The surface that the binder covered ran across a strand of the target, over the neighboring loops and out to a helical flank, mixing oily side chains with exposed backbone and a few positive charges. It belonged to a Streptomyces deazaflavin-dependent oxidoreductase of the nitroreductase family. All structures here were computed, so every effect on binding was a prediction rather than a measurement.

The target had this sequence: MVKIFRAANKVVRPLLASRFHKPLSGRLMLLTYQGHRTGREFTVPIGYFDWDPGTVLAMSSQLSWIPSMRQGSAVRLRIRGQDHAAVPTVVEDPEEVAALLGEFGRRKGPKAAKGLMLGLPGDRQPTDDELRTAAAKTRLVRFRMEPERPGR

The starting minibinder, 73 residues long, read: ASRPETIEILEIILEIVLEDYSDADGFEDFVKEQKRRLKKAKTDAEVEEIKQDIFLASGGHAKARFLFELIDQ

Structure prediction before any mutation:
Amino acid sequence: MVKIFRAANKVVRPLLASRFHKPLSGRLMLLTYQGHRTGREFTVPIGYFDWDPGTVLAMSSQLSWIPSMRQGSAVRLRIRGQDHAAVPTVVEDPEEVAALLGEFGRRKGPKAAKGLMLGLPGDRQPTDDELRTAAAKTRLVRFRMEPERPGR
Amino acid sequence: ASRPETIEILEIILEIVLEDYSDADGFEDFVKEQKRRLKKAKTDAEVEEIKQDIFLASGGHAKARFLFELIDQ
């Protein structure tokens, strides 16, 4: 239980916590939200994808931060040093998830789609069956950022 | 990364994301289950399936993304 994990953490965890981080690949944001069970505020650094104007997309299984996005309340996103209020919409219908994954592959390319770790091909657009299989593994969230208000 | 190294890194990913996802219903049980799966895994294919499940559950967490890159080097 404790000794093996402590020994591994003695080296790897200080390295990860240290100032020797590599720059992280892809785009990162800080998501700040109220937890749906406790009401506490959480801030987590997560990856996102630019999407429609004023919208960013993020992906997870149904475990981490996604359940709190179903409350319909605005959240805060910090992107490139600027804070945005944003309204999350969880894409729940598997057919809609599959369609959105297909559009992701068209907009970002098949290499980016393979990087989602959903079993999608990296050298061609996926079939409808491949999209349906992938959609069972994930949920997507659109974050619609509210326009910046002058003087705020 | 070797299979033992991959398993070690995946366990570290689980600990890191558990700290930040303490409000998520069922996340602690998920972490316990993945640790059990990792302990029993005998093949690279089994570890790859567990890695994919952990990747999706991490929700794009920045520290997890970094550690997944180490696995793939």

In that design, the loop after the binder's first helix reached target His36 and Arg37. Helix 2 lay against target Leu63, helix 3 against Leu116 and Met117, and the start of helix 4 against Leu28 and Pro45. Each trial made one swap in the binder and was compared with the baseline, the best design up to that point.

The first trial, Ser22→Pro, was predicted to boost binding. In the loop after helix 1, serine had only grazed target Arg40 and Phe42, whereas proline rested on Phe42. Its ring may have offered a better nonpolar surface while stiffening the loop. Elsewhere, binder Glu15 met target Phe5, and binder Asp20 left target Val44. The proline became part of the baseline.

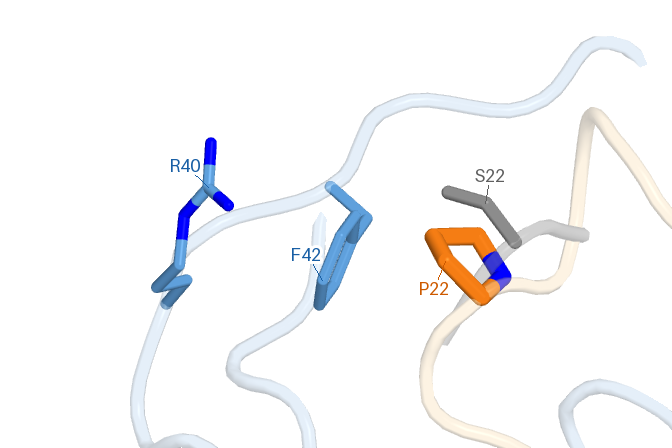
Ser22→Pro is shown with the old side chain in gray, the new one in orange, and target Arg40 and Phe42 in blue. The close-ups each come from a single predicted structure, whose polar contacts are dashed; only those that persist from model to model count as bonds in the text.

Glu11→Arg, in helix 1, scored far below the new baseline. The glutamate had made only glancing contact with target Ile4, yet the arginine variant had no reliable bound arrangement. Reversing the charge near a positively charged stretch of the target may have been unfavorable, but so faint a contact did not explain so large a drop.

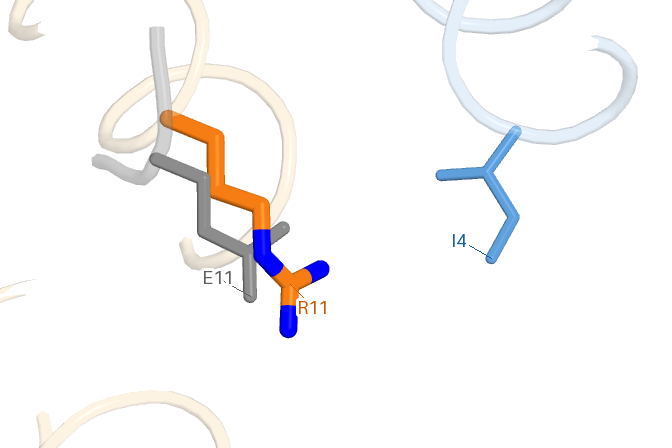
Glu11→Arg appears beside target Ile4.

In helix 3, Gln52→Leu was predicted to diminish binding sharply. Glutamine had lain against target Met117, and with leucine the binder could not be placed with any certainty. Leucine is ordinarily a good partner for methionine, so glutamine's polar tip or its longer, slimmer shape may have mattered here.

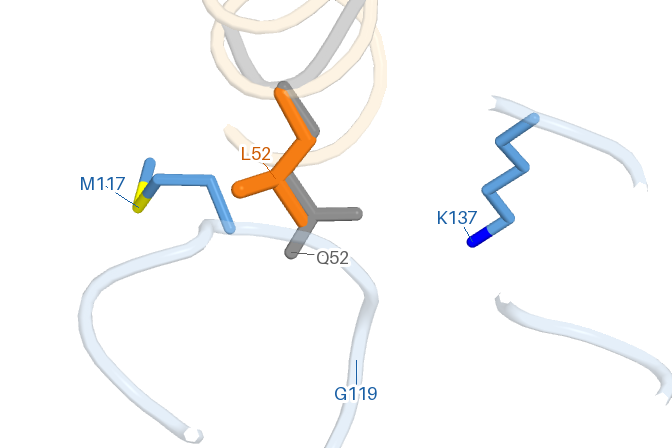
Gln52→Leu is laid onto the earlier pose, near target Met117, Gly119 and Lys137.

Leu70→Val, in helix 4, scored level with the baseline and was not kept. Leucine had just brushed target Leu15, and the shorter valine found no lasting partner, while binder Glu69 gained a contact with target Ser25. That marginal touch from the leucine apparently contributed little.

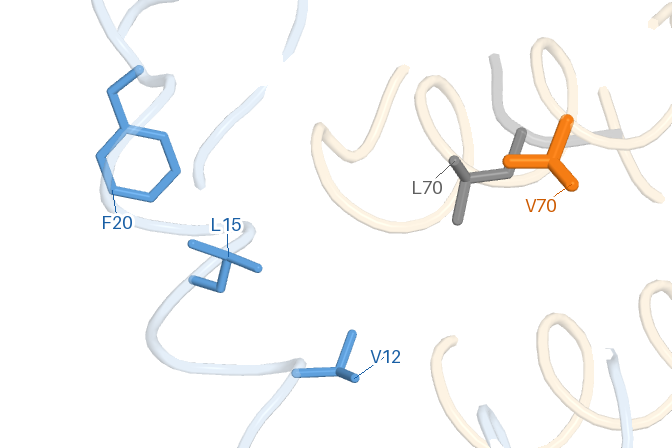
Leu70→Val is shown with target Val12, Leu15 and Phe20.

With Gly59→Leu, the design fell far below the baseline. This glycine sat in the loop between helices 3 and 4, where its backbone formed a hydrogen bond with target Trp65. The leucine variant yielded no dependable complex. Glycine permits close approaches and unusual backbone angles, and a bulky side chain probably interfered with one or both.

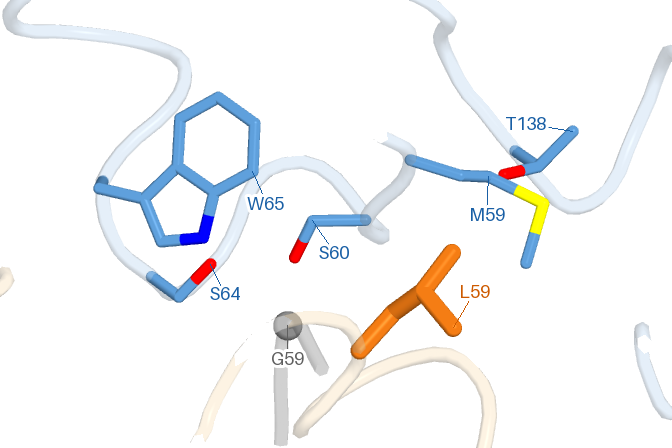
Gly59→Leu is overlaid on the earlier pose among target Met59, Ser60, Ser64, Trp65 and Thr138.

Ala57→Tyr, in helix 3, was predicted to diminish binding greatly. Alanine had lightly touched target Ser60, Ser61, Leu63 and Ser64, and tyrosine left the binder's position unresolved. Light contact with several neighbors can mean that a methyl group already occupies the available space, which would have left an aromatic ring nowhere to go.

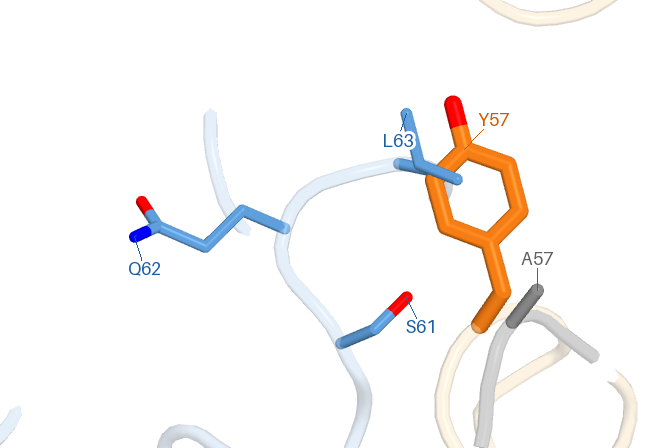
Ala57→Tyr is placed on the earlier pose beside target Ser61, Gln62 and Leu63.

The next swap, Phe66→Ser, scored far below the baseline. From helix 4, the phenylalanine had nestled against target Val12, Leu16 and Leu24, a wholly hydrophobic patch. No trustworthy docking emerged with serine, which was presumably too small to cover that patch and too polar to suit it.

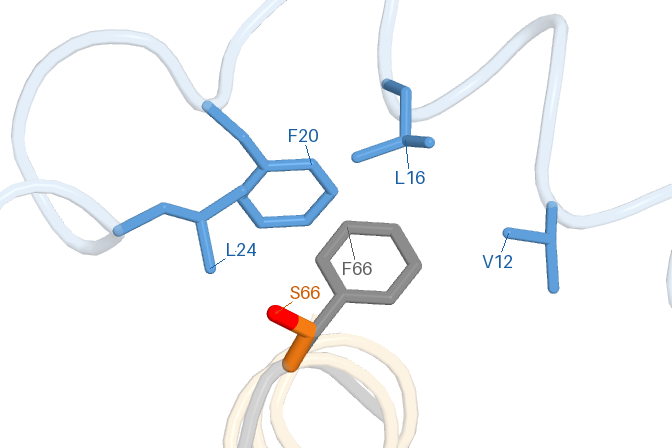
Phe66→Ser is superimposed on the earlier pose with target Val12, Leu16, Phe20 and Leu24.

Ala57→Val brought a large predicted loss of binding. Where alanine had skimmed the target segment from Ser60 to Ser64, valine, like tyrosine, gave no settled complex. Valine adds only two methyl groups, but it branches next to the backbone and is less comfortable in a helix. Together, the two swaps suggested a very tight size limit.

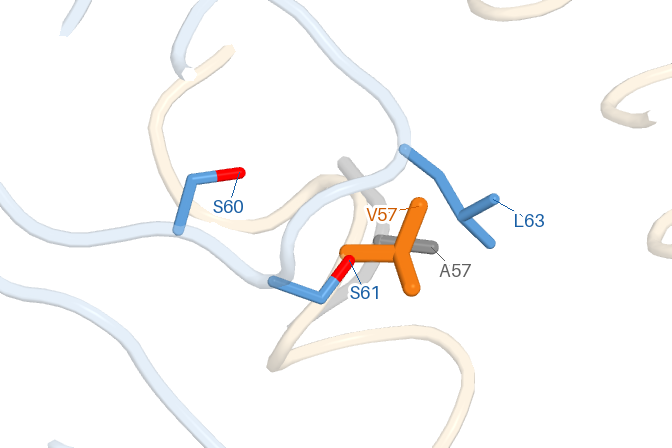
Ala57→Val is laid onto the earlier pose next to target Ser60, Ser61 and Leu63.

Phe55→Lys, also in helix 3, ranked far below the baseline. The aromatic ring had leaned on target Leu116 and Met117, and the lysine variant found no convincing place on the target. A flexible, charged side chain was probably a poor substitute for a broad nonpolar face against those two oily residues.

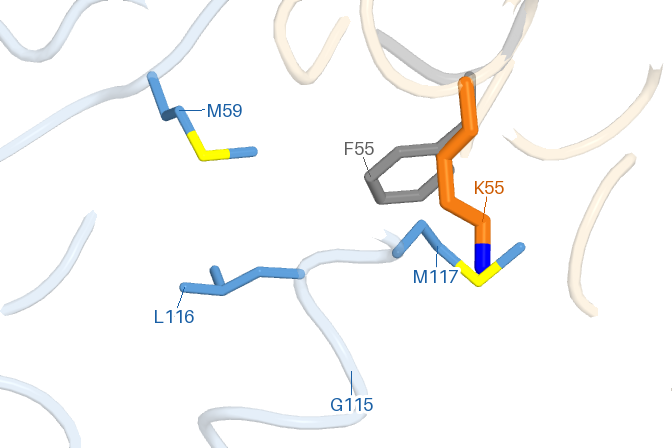
Phe55→Lys is overlaid on the earlier pose with target Met59, Gly115, Leu116 and Met117.

In helix 4, Arg65→Leu scored above the baseline. Arginine had made a hydrogen bond to the backbone of target Arg27 and rested against Leu28. Leucine merely skirted target Ser25, Leu28 and Gly47, and binder Glu15 lost its contact with target Phe5, so the contacts did not account for the gain. Perhaps partly burying the arginine's charge had cost more than its hydrogen bond repaid. Leu65 was carried forward with Pro22.

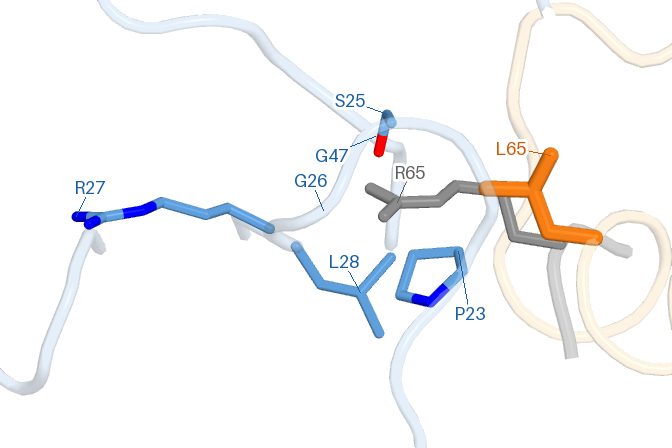
Arg65→Leu is shown among target Pro23, Ser25, Gly26, Arg27, Leu28 and Gly47.

Leu67→Val, further along that helix, was predicted to diminish binding. Valine sat more firmly on target Val12 than leucine had. Meanwhile binder Leu56 gained a contact with target Met59, but its backbone lost a hydrogen bond to target Ser61. The closer local fit may have come with a shift that was costly elsewhere, or valine may have weakened the helix.

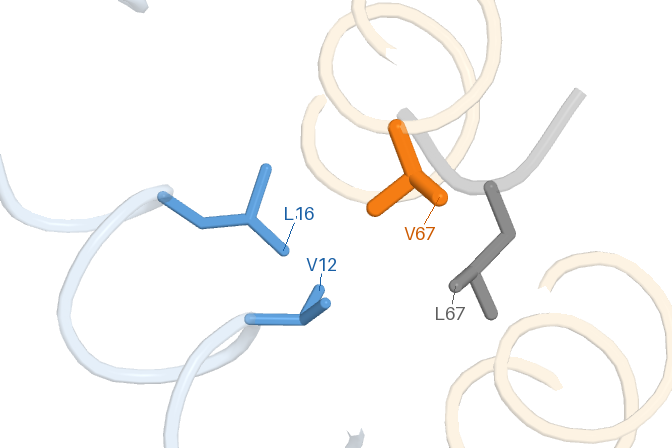
Leu67→Val appears with target Val12 and Leu16.

Leu56→Tyr, in helix 3, scored far below the baseline. Leucine had fitted against target Leu118 and Lys137 while its backbone hydrogen-bonded to Ser60 and Ser61. Tyrosine kept most of this, pressed on Ser61 and added a hydrogen bond to the backbone of target Met117, but the bond to Ser60 disappeared. Binder Phe66 also picked up target Leu24, and binder Asp23 stopped packing against target Thr38. The larger ring may have strained the fit, although these changes did not explain the size of the loss.

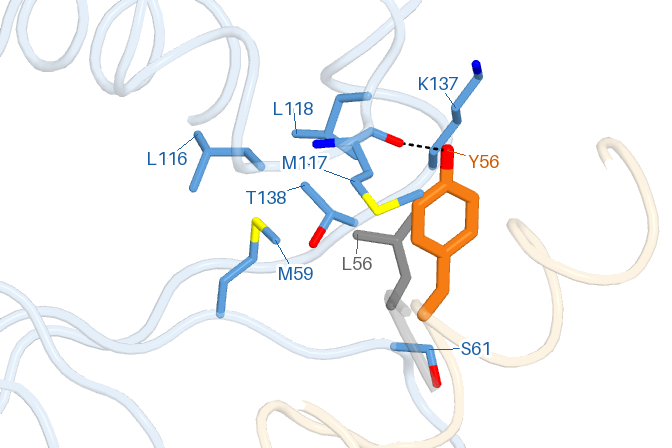
Leu56→Tyr is shown with target residues including Ser61, Met117, Leu118 and Lys137.

Predicted binding diminished with Ala62→Leu, at the start of helix 4. Leucine preserved alanine's contacts with target Leu28 and Pro45, including the backbone-to-backbone hydrogen bond with Pro45, and also reached Leu24. Farther away, binder Asp25 settled against target Arg37, but binder Asp23 lost its packing with target Thr38, and binder Leu56 lost a hydrogen bond to target Ser61. The added bulk seemed to have nudged the binder out of its preferred seat.

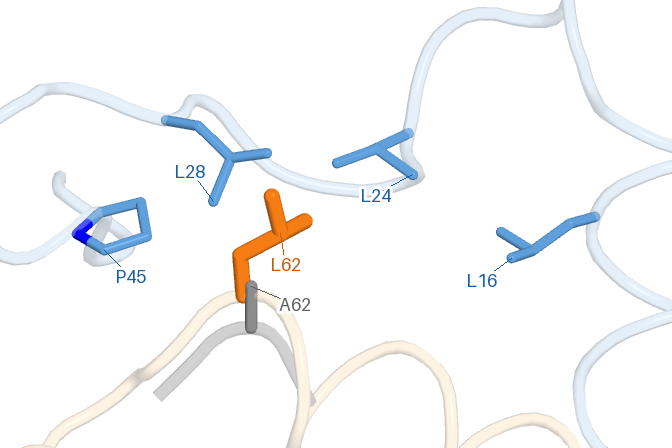
Ala62→Leu appears among target Leu16, Leu24, Leu28 and Pro45.

Glu5→Leu, early in helix 1, left predicted binding essentially unchanged, and the baseline stood. Neither side chain held a persistent contact with the target, which was probably why exchanging a charge for a hydrophobic group mattered so little.

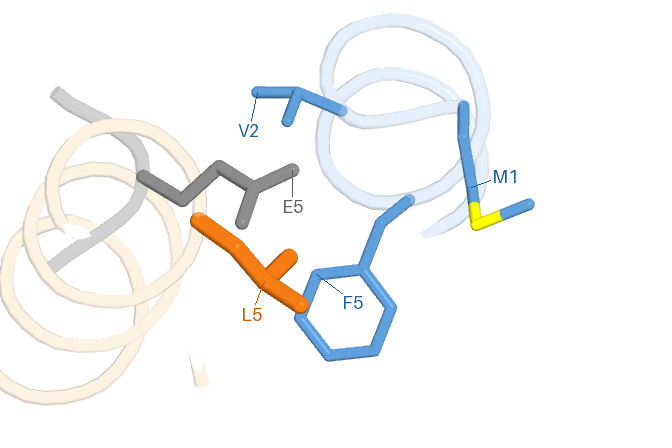
Glu5→Leu is shown with target Met1, Val2 and Phe5.

Phe27→Met, in helix 2, was predicted to boost binding. Both residues lay against target Leu63 and Ser64, and binder Phe66 lost its contact with target Val12, so no new partner explained the improvement. Flexible methionine may simply have followed the contour of that target loop better than a rigid ring. Met27 joined the baseline.

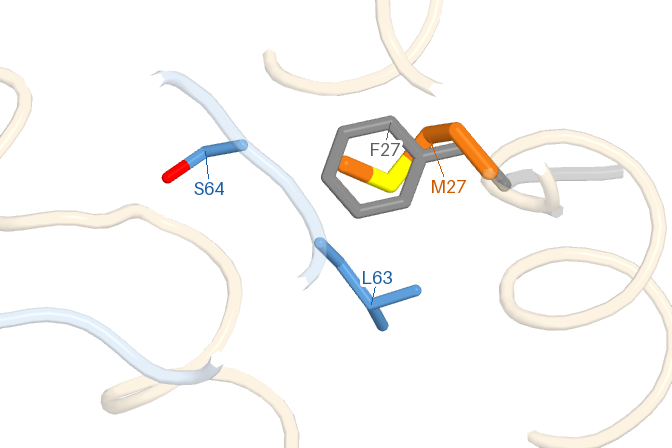
Phe27→Met appears beside target Leu63 and Ser64.

Tyr21→Val, in the loop after helix 1, scored below that baseline. Tyrosine had spanned target Val44, Ser64 and Trp65, whereas valine reached only Ser64. Its neighbors rearranged too: the backbones of binder Pro22 and Asp23 lost hydrogen bonds to target Arg37, and Asp23 lost one to target His36. New contacts from binder Pro22, Ala24 and Phe66 to target Val44, Arg37 and Leu16, respectively, did not make up the difference. The large ring probably both covered the surface and positioned the loop.

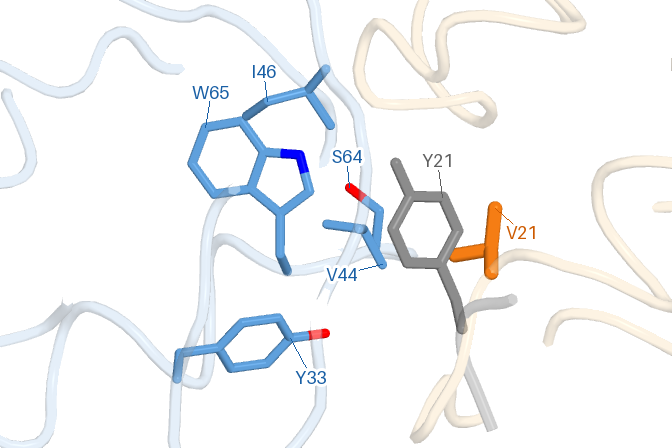
Tyr21→Val is shown among target Tyr33, Val44, Ile46, Ser64 and Trp65.

Glu48→Ile, in helix 3, scored about the same as the baseline and was not adopted. Glutamate had been at the very edge of contact with target Met117, and isoleucine made no regular contact at all. The position seemed too peripheral for a hydrophobic side chain to help.

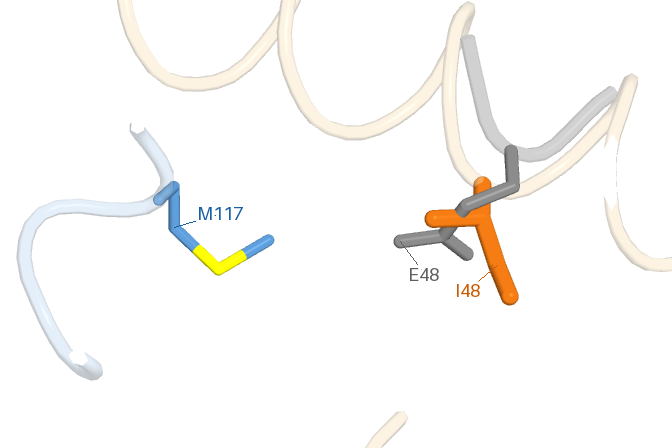
Glu48→Ile appears with target Met117.

The best design of the series carried Ser22→Pro/Phe27→Met/Arg65→Leu. It scored far above the start, and its modeled interface was well defined. Its sequence was: ASRPETIEILEIILEIVLEDYPDADGMEDFVKEQKRRLKKAKTDAEVEEIKQDIFLASGGHAKALFLFELIDQ

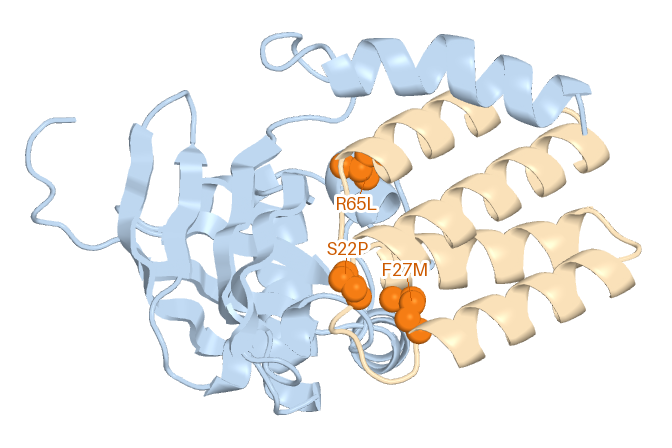
The whole final complex is shown with the target in pale blue, the binder in pale orange, and the side chains of Ser22→Pro/Phe27→Met/Arg65→Leu as orange spheres.

Taken together, the predictions favored a binder that brought its backbone close to the target at the center of the site. Binder Leu56, Gly59, Gly60 and Ala62 supplied backbone hydrogen bonds to target Ser60, Ser61, Trp65, Gly47 and Pro45. That stretch did best with alanine at 57 and 62, glycine at 59, and leucine rather than tyrosine at 56.

Around that center, the models favored aromatic cover: binder Phe55 on target Leu116 and Met117, binder Phe66 on the target helix bearing Val11 and Leu15, and binder Tyr21 across target Val44, Ser64 and Trp65. They preferred proline at binder position 22, methionine at 27, glutamine at 52 and leucine at 65. Binder Asp23 and Asp25 provided polar partners for target His36 and Arg37, including a salt bridge, though no swap tested them.

The predictions argued against added bulk at the center, against replacing the aromatic residues at binder positions 21, 55 and 66 with small or charged ones, and against arginine at 11 or valine at 67. Hydrophobic swaps at the outlying positions 5, 48 and 70 made little difference, and extra contacts alone were no guarantee of stronger predicted binding.